# An antibody Fv against a Blastopirellula histidine kinase domain

The target is a Blastopirellula protein containing a signal transduction histidine kinase dimerisation/phosphoacceptor domain.

Target sequence: MTADNGATSADAAARKEQLRQLGHDIKSYLGVVTMGFQALDGAKGDPEEFAELFGIIQEDGIKPLKQTVLDMVKLACEEE

Starting Fv: VH: EVQLVESGGGLVKPGGSLRLSCAASGFTFSSFAMSWVRQTPEKRLEWVATISDDGSDTYFPDSVQGRFTISRDNAKNSLYLQMNSLRAEDTAVYYCARTSRPGRFRYMDSWGQGTTVTVSS VL: DIVMTQTPLSLSVTPGQPASISCKSSQSLKSSFGSFLPNWYLQKPGQSPQLLIYLNQLRESGVPDRFSGSGSGTDFTLKISRVEAEDVGVYYCLQGFQNPFTFGGGTKVEIK

Structure prediction before any mutation:
């Protein structure tokens, strides 16, 4: 439990669940990036497929991953 | 802990209507898309509807398009399914489900206990 | 619509032995997208479905590492390396990429 000074047990549990969900989201987005790059080699002979997959890696992987990591850091650094 | 509690199921005659509700807690409801999935008496699972996090987009399979409406009230952490022109084939257990946050790839990561809808003449 | 066909329809497994469940899609997706399918669910007796594997290979939080997913293109497999009594139930695959989203017909797993 990540109990902070002045926090109730319910508040600490809510913060822990928020961090757990952000961690899950990071894993999901990293999964898209990792599997997406593995698939890019198979798409290199098809420019349209390559561009579509590249867009998925960017929009469904890298962008939300960056935002989720920032959100996790912000939440982890807060004491309330 | 994520909790989803469905209500509003019951027995209804063909052509009738029912409104299902789902009360959500334990997560930031307004950050997630939500779905309804039903399980037929034969134990097949069928996707029924999805609504975006802010409620601006809704999606349905052809089998219920035009008969069912999905809505949400983010201030009340509630999801709804309005079912009209019900048919015997709509008989099922209806589950409220939290839908994944990743963009294009959708899956249901938390499910309620279900509410039973029986459409019988 | 993409039809997801699961085999076998049921299987009976001696505790501690491996089990393997197949899910095949009716349409060949581009190879670049097949790596993100399917999602796998377990419905234990008397319970609602629960997520086990998402995006083909990722284990949901709290799911034991004896569960793994693999496959690409149209052919996907859920493996349980050592089946335990708590693994009994019906397993479903789901494709959540192409509208309408579709589930497989289910595979019942029992202990013998």
């Amino acid at each position: 439990m990540t109990a902070d000074n002045g926090a109730t047990s319910a508040d600490a549990a809510a913060r822990k669940e928020q961090l757990r969900q952000l961690g899950h989201d990071i894993k999901s987005y990293l999964g898209v990036v990792t599997m997406g790059f593995q698939a890019l080699d198979g798409a290199k002979g098809d420019p349209e497929e390559f561009a579509e997959l590249f867009g998925i890696i960017q929009e469904d992987g890298i962008k939300p991953l960056k935002q989720t990591v920032l959100d996790m850091v912000k939440l982890a650094c807060e004491e309330e | 802990e994520v909790q989803l509690v469905e209500s509003g199921g019951g027995l209804v005659k063909p052509g009738g209507s029912l409104r299902l509700s789902c009360a959500a807690s334990g997560f930031t409801f307004s950050s997630f898309a939500m779905s309804w999935v039903r399980q037929t008496p034969e134990k097949r699972l069928e996707w029924v509807a999805t609504i975006s996090d802010d409620g601006s987009d809704t999606y349905f399979p052809d089998s219920v398009q035009g008969r069912f409406t999905i809505s949400r009230d983010n201030a009340k952490n509630s999801l709804y399914l309005q079912m009209n022109s019900l048919r015997a084939e709509d008989t099922a257990v209806y589950y409220c489900a939290r839908t994944s946050r990743p963009g294009r790839f959708r899956y249901m990561d938390s499910w309620g206990q279900g509410t039973t809808v029986t459409v019988s003449s | 619509d993409i039809v997801m066909t699961q085999t076998p329809l049921s299987l009976s497994v001696t505790p501690g032995q491996p089990a393997s469940i197949s899910c095949k899609s009716s349409q060949s997706l581009k190879s670049s997208f097949g790596s993100f399918l399917p999602n796998w669910y377990l419905q234990k007796p008397g319970q609602s479905p629960q997520l086990l594997i998402y995006l083909n290979q990722l284990r949901e939080s709290g799911v034991p590492d004896r569960f793994s997913g693999s496959g690409s293109g149209t052919d996907f497999t859920l493996k349980i390396s050592r089946v335990e009594a708590e693994d009994v139930g019906v397993y479903y695959c789901l494709q959540g990429f192409q509208n309408p989203f579709t589930f497989g017909g289910g595979t019942k797993v029992e202990i013998k």

All structures and binding effects here are predicted by computation, not measured at the bench. Numbering runs sequentially along each chain. Binder residues are marked VH or VL, and unmarked residues belong to the target.

The starting Fv sits against a helical surface. VH F32 and VH R98 meet Q21, VH R101 forms a salt bridge with D25, and VH R104 and VH F105 lie against I56. CDR-L1 reaches the acidic E49 and E52, while VL F36 covers V32, M35, G36 and L53. CDR-L2 and the framework residue VL Y54 follow the stretch from H24 to M35.

Each candidate is made from the incumbent, the best design so far, and compared with it.

## CDR-L1, CDR-L2 and the M35 surface

The first candidate combines VH R98N, VL S32D and VL F36P. VH R98 hydrogen-bonds to Q21, VL S32 does the same with E49, and VL F36 covers the nonpolar patch around M35. The model predicts greatly impaired binding and cannot place the Fv reliably. Aspartate beside E49 may be repelled, and proline offers little of phenylalanine's surface, but the effects cannot be separated.

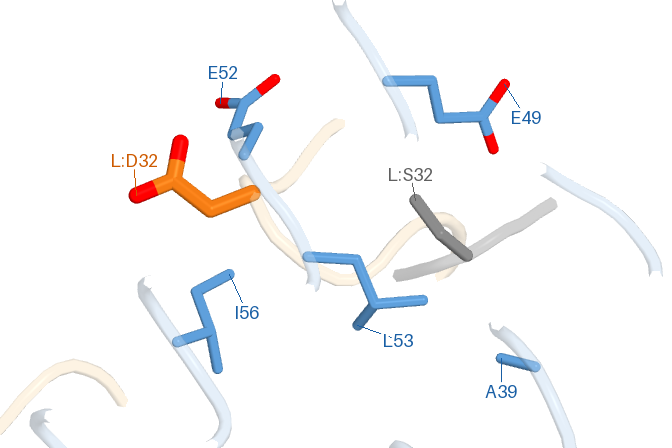
VL S32D overlaid on the earlier pose near E49, E52 and L53, with the old side chain gray, the new one orange and target residues blue. Dashes in these pictures mark polar contacts in a single prediction; the text goes by what most predictions agree on, which may be fewer bonds.

Next come VH G26Y, where glycine grazes E17, and VL Q57Y, where glutamine rests against M35. The predicted result is a setback, with an uncertain binding mode. Either site may lack room for an aromatic ring.

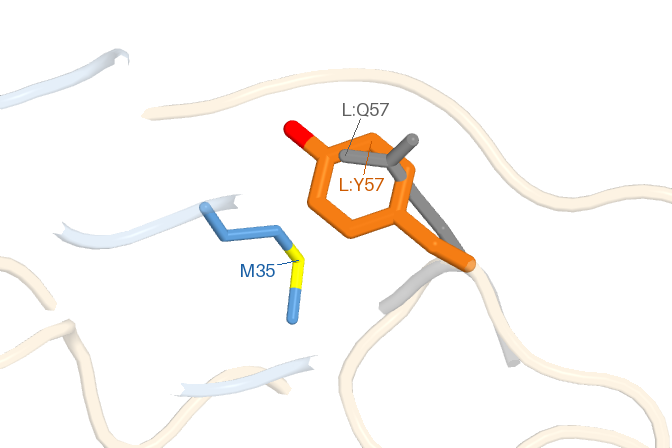
VL Q57Y beside M35, overlaid on the earlier pose.

## CDR-H3 and the acidic side chains

VH R101Y replaces the salt-bridge partner of D25. It comes with VH Y107M, which only brushes H24 and S28 as tyrosine, and VL F36L on the M35 patch. Together they make for a much worse predicted binder, with no dependable pose. Losing a charge pair and shrinking the nonpolar cover could both contribute.

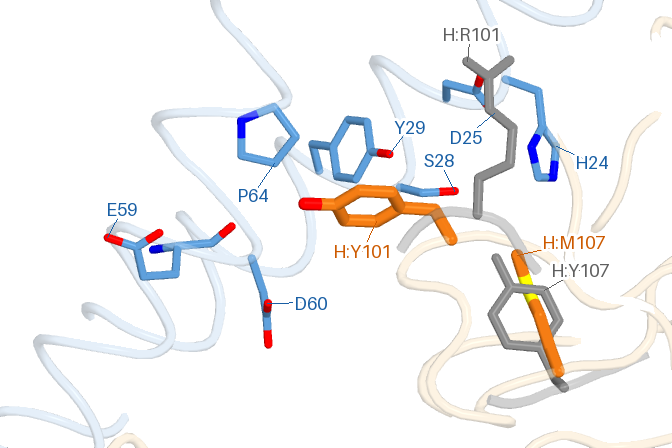
VH R101Y and VH Y107M overlaid on the earlier pose near H24, D25, S28 and Y29.

VH R101Y is then paired with VL G34Y, at a glycine with no consistent target contact. Predicted affinity falls, and the placement is unresolved. Tyrosine cannot supply the charge that suits D25, though replacing glycine might also strain CDR-L1.

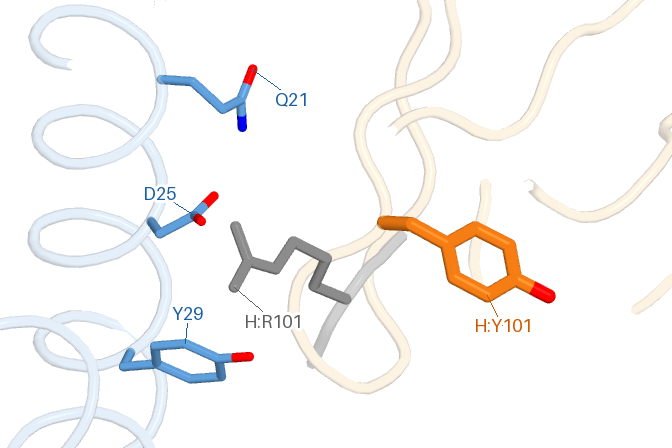
VH R101Y with Q21, D25 and Y29.

VH R104G removes a side chain that lies against I56 and D60, and VL S32N changes a hydrogen-bond partner of E49. This candidate is presumably inferior to the incumbent in binding, and its geometry is uncertain. Glycine gives up contact surface and may loosen CDR-H3, while asparagine may fit serine's site poorly.

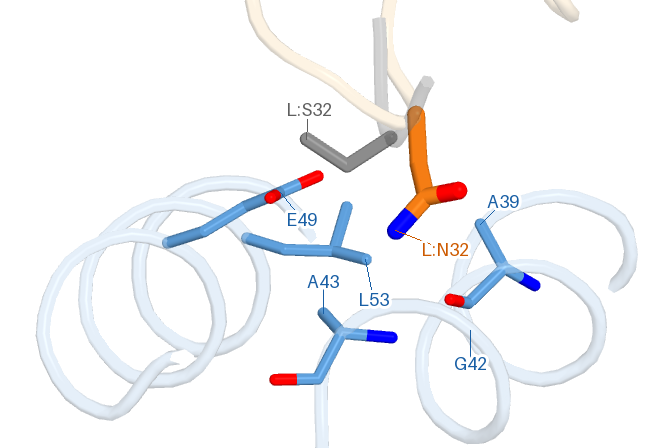
VL S32N overlaid on the earlier pose near A39, E49 and L53.

VH G26V, VH Y107S and VL R59P involve peripheral residues. The glycine skims E17, the tyrosine skims H24 and S28, and the arginine has no regular partner on the target. The set reads as a predicted loss for binding, without a trustworthy pose. Such faint contacts do not explain it, although altered loop shape might.

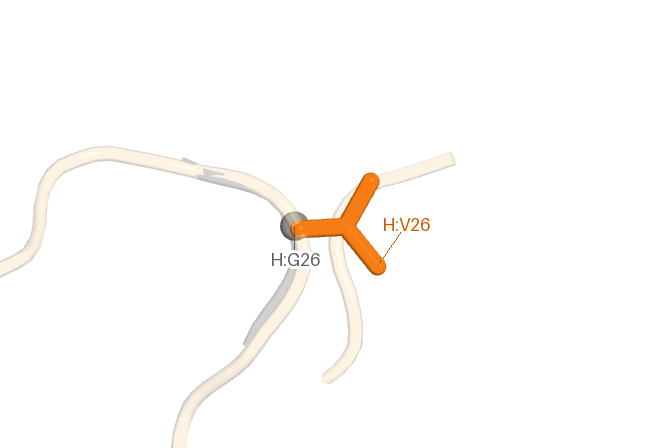
VH G26V overlaid on the earlier pose, with no target residue near enough to draw.

VH F32T, VH R101N and VH R104M change the residues facing Q21, D25 and the I56/D60 pair, respectively. The model returns severely impaired binding and no reliable placement. Removing a ring and two positive charges probably costs too much against this acid-rich surface.

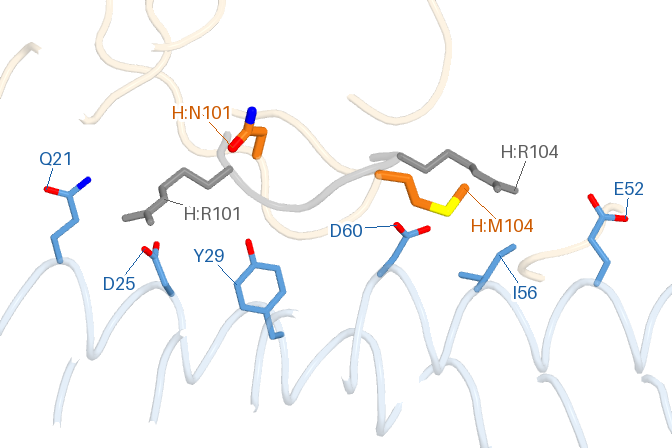
VH R104M and VH R101N with D25, Y29, I56 and D60.

## The E49 edge and the G31 surface

VH S100Q alters a serine with no stable target contact. It is joined by VL S31R, where serine hydrogen-bonds to E49, and VL F33R, where phenylalanine lies over E52 and I56. The prediction is an improvement, and all three substitutions enter the incumbent.

VH Q100 now rests against H24. VL R31 forms a salt bridge with E49, contacts A39 and hydrogen-bonds to the G42 backbone, whereas VL R33 only grazes E52. Positive charge plausibly suits this acidic edge, though no substitution is tested alone. VH R101 loses its bridge to D25, so that pairing appears dispensable here.

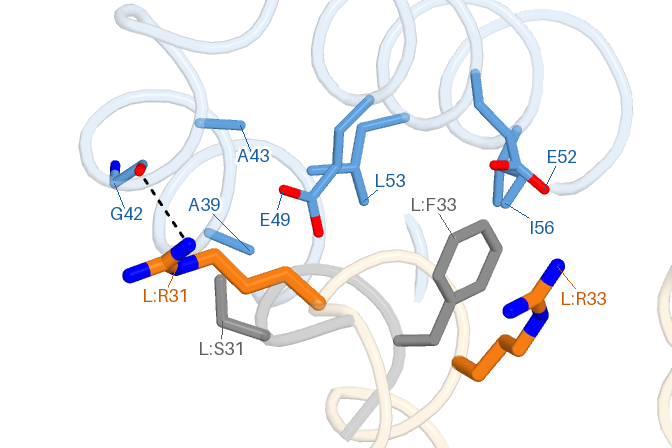
VL S31R and VL F33R with A39, G42, E49 and E52.

VH Y107M returns, still at the fringe of H24 and S28, alongside VL L58F, where leucine contacts G31 and M35. The pair makes for a far worse binder in the model, which finds no convincing pose. Phenylalanine may be too bulky so close to the helix backbone at G31.

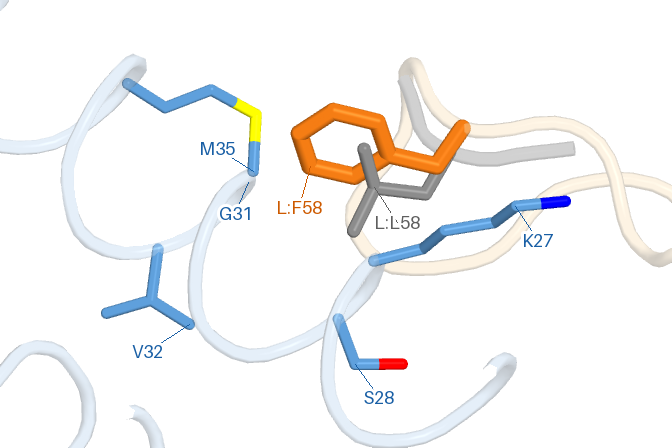
VL L58F overlaid on the earlier pose near K27, G31 and M35.

The same VL L58F is next combined with VH G103L, at a glycine just within reach of D60. Predicted affinity drops sharply, again with the placement in doubt. The repeat casts suspicion on VL F58, but VH L103 could independently distort CDR-H3.

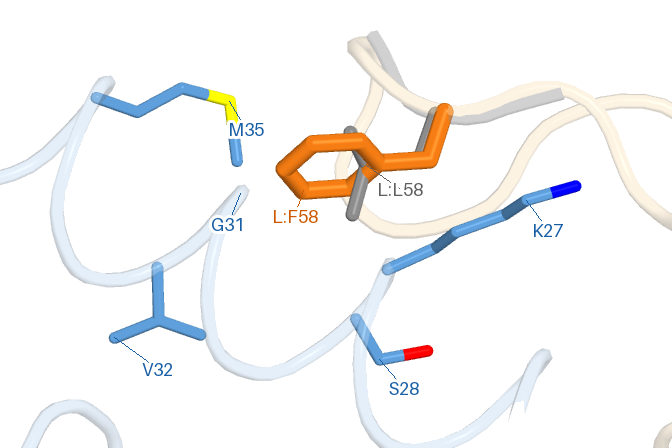
VL L58F against S28, G31 and M35, overlaid on the earlier pose.

## CDR-H1 and the E52–I56 surface

VH G26Y and VH F32N change the light contact with E17 and the ring against Q21. VL R31T replaces the arginine that engages E49, A39 and G42. The candidate is predicted to bind far less well than the incumbent, and no clear binding mode emerges. Threonine lacks arginine's reach and charge, a likely cost alongside whatever the CDR-H1 changes do.

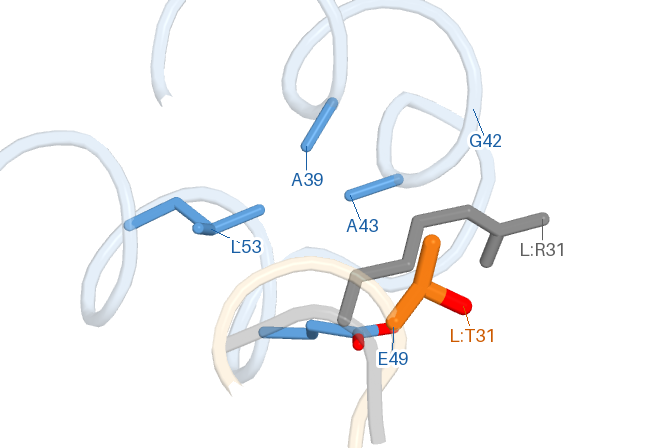
VL R31T overlaid on the earlier pose near A39, G42 and E49.

VL S32P replaces a serine that now hydrogen-bonds to E52 and touches L53. VL F36V shortens the side chain covering V32, M35 and I56. This amounts to a large predicted loss for binding, with an unreliable pose. Every candidate that shrinks VL F36 fares badly, which suggests that the patch needs a large nonpolar partner.

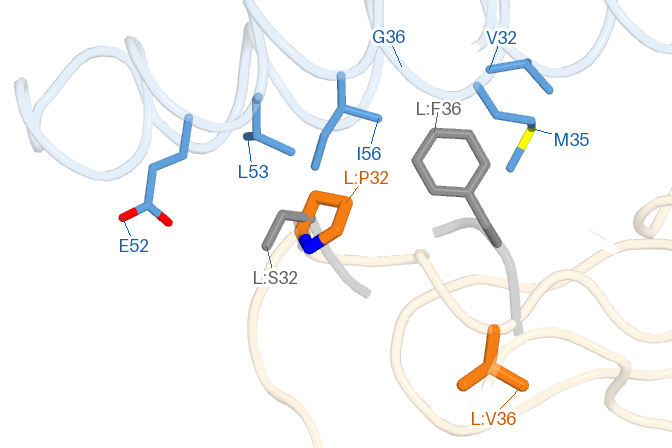
VL S32P and VL F36V with V32, M35, E52 and I56.

VH F32Y adds a hydroxyl to the ring against Q21, and VH G103K adds a long, charged side chain at the margin of D60. The model indicates impaired binding. The Fv repositions, and neither new residue holds a target contact. VH R104 loses a salt bridge with E52, and VL Y54 lets go of S28. A positive charge near an acid seems not to be enough without suitable geometry.

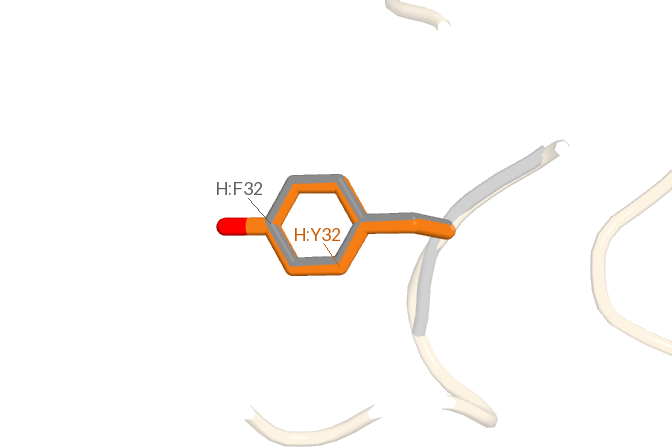
VH F32Y with the old binder overlaid on the new pose and no target residue near enough to draw.

VH P102A and VL L37W change residues with no persistent target contact. They accompany another use of VL S32P, at the serine bonded to E52. The computed result is an improvement, and all three are carried forward.

The Fv settles differently, with VL W37 covering V32, M35 and G36, and VL P32 lying against E52, L53 and I56. VH A102 lightly touches S28, Y29, V32 and D60. VH R104 trades E52 for D60, and VH F105 gains V32, while VL R31 releases A39 and G42. Broader nonpolar burial is a plausible reason for the gain. Proline is evidently tolerated at VL 32 in this setting, where VL F36 is retained.

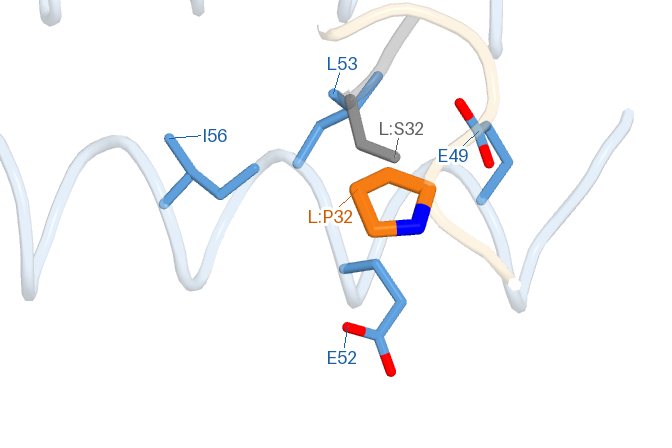
VL S32P with E49, E52, L53 and I56.

## Around H24, S28 and CDR-L2

VH G103E replaces the glycine now skirting Y29 and D60, and VL L55Y replaces a leucine against S28. They make for a much worse predicted binder. In a displaced pose, VL Y55 contacts V32 and hydrogen-bonds to D60, while VH E103 finds no lasting partner. VH R104 loses its D60 salt bridge and VH F105 leaves V32, so the new contacts may come at the expense of better ones. Nonpolar, basic and acidic replacements of VH G103 all occur in poorer candidates, hinting that the loop needs glycine.

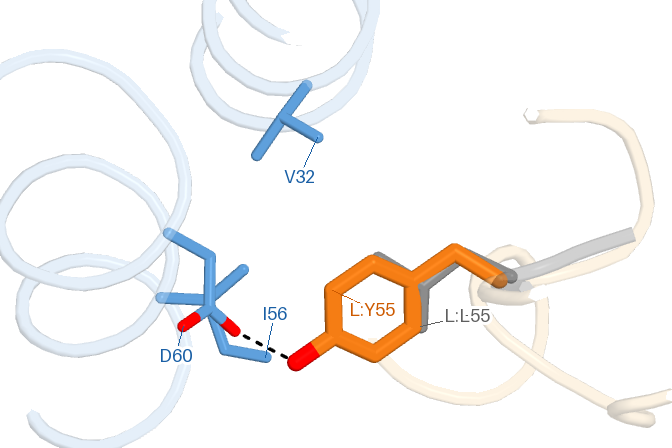
VL L55Y near V32, I56 and D60, with the old binder overlaid on the new pose.

VL G34L alters a glycine whose backbone hydrogen-bonds to E49, and VL L58M alters a leucine now only skimming K27, S28 and G31. Modelled affinity falls steeply. VL L34 keeps the backbone bond and adds contact with E52, and VL M58 lies against K27 and G31. However, VL R31 gives up its salt bridges to D46 and E49 for E52, and VL P32 leaves E52. This rearrangement of CDR-L1 may outweigh the added contact.

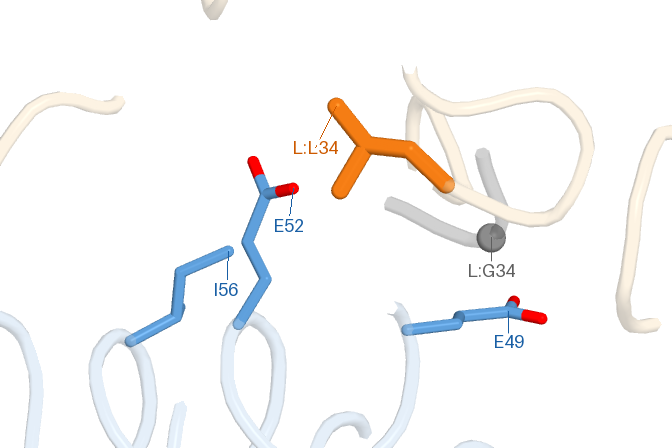
VL G34L with E49, E52 and I56.

VL S35V changes a serine in slight contact with L53 and I56, and VL Y54R changes the framework tyrosine against S28. The candidate is expected to bind better than the incumbent and takes its place. VL R54 lies along H24 and hydrogen-bonds to its side chain, its backbone and S28. VL V35 remains a marginal contact, and VL P32 loses L53. Arginine's reach and hydrogen-bond donors offer the likelier explanation, although the pair is not separated.

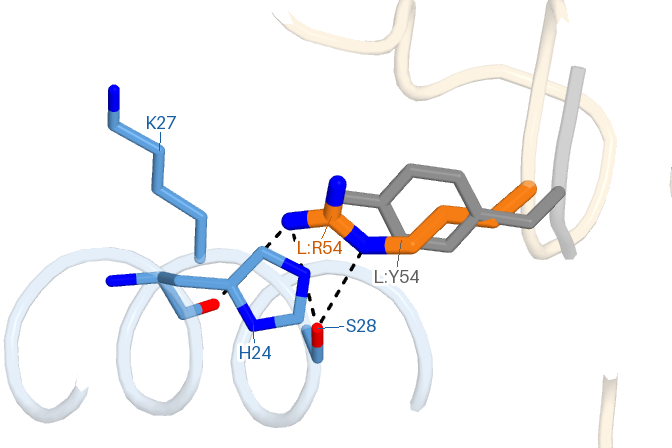
VL Y54R with H24, K27 and S28.

VH Y107W enlarges the ring at the edge of H24 and S28, and VL N56T replaces an asparagine touching M35. The pair registers as a predicted gain for binding and is kept. VH W107 still only grazes the target, and VL T56 retains M35. Elsewhere, VH A102 closes onto S28 and VL V35 onto I56, while VL R54 loses its bond to the H24 side chain and VL Q57 leaves M35. The benefit may come from better seating of neighboring residues, but the contacts do not settle this.

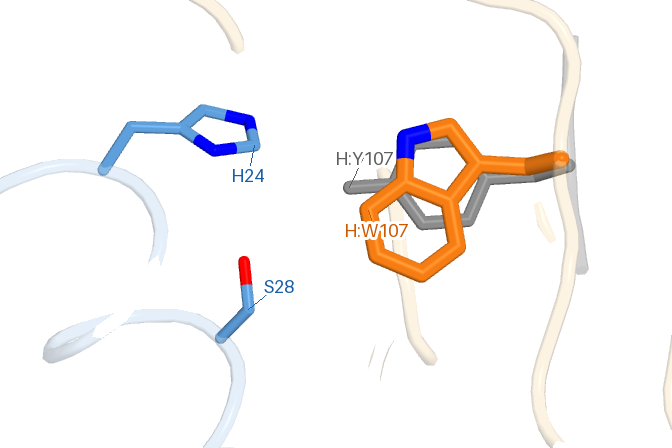
VH Y107W with H24 and S28.

## The whole interface

The best design carries VH S100Q, P102A and Y107W, together with VL S31R, S32P, F33R, S35V, L37W, Y54R and N56T. It is predicted to bind far better than the starting Fv, and its interface is modelled with confidence.

Final Fv: VH: EVQLVESGGGLVKPGGSLRLSCAASGFTFSSFAMSWVRQTPEKRLEWVATISDDGSDTYFPDSVQGRFTISRDNAKNSLYLQMNSLRAEDTAVYYCARTQRAGRFRWMDSWGQGTTVTVSS VL: DIVMTQTPLSLSVTPGQPASISCKSSQSLKRPRGVFWPNWYLQKPGQSPQLLIRLTQLRESGVPDRFSGSGSGTDFTLKISRVEAEDVGVYYCLQGFQNPFTFGGGTKVEIK

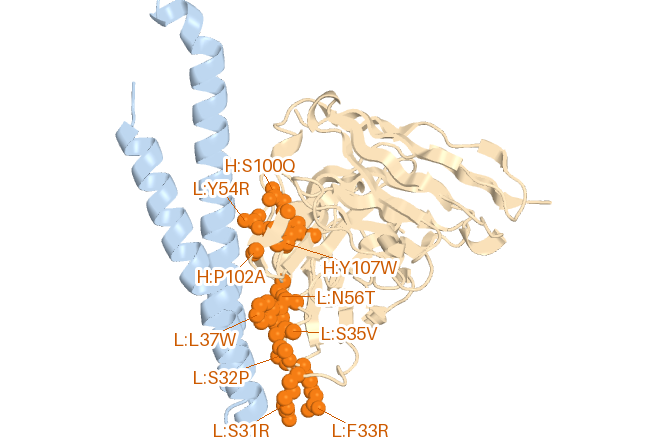
The final complex, with the target pale blue, the binder pale orange and side chains that differ from the start shown as orange spheres.

## What the target wants from a binder

The predictions favor a nonpolar center flanked by well-placed arginines. V32, M35 and G36 take the large ring of VL W37, with VL T56 also against M35. I56 is surrounded by VH F105, VL P32, VL V35 and VL F97.

At the acidic edges, VL R31 pairs with D46, E48 and E49, and VH R104 pairs with D60. The backbones of VL R33 and VL G34 also hydrogen-bond to E49. The Q21–S28 stretch suits long hydrogen-bond donors, namely VH Q100 for Q21 and VL R54 for H24 and S28. VH F32 adds a ring against Q21, and the small VH A102 fits against S28 and Y29.

The predictions argue against shrinking VL F36, removing the arginines at VL 31 or VH 104, and replacing VH F32 or VL L58. They also favor keeping glycine at VH 26, VH 103 and VL 34. Because the substitutions are all tested in combination, these are inferred preferences, and none is established for a single position alone.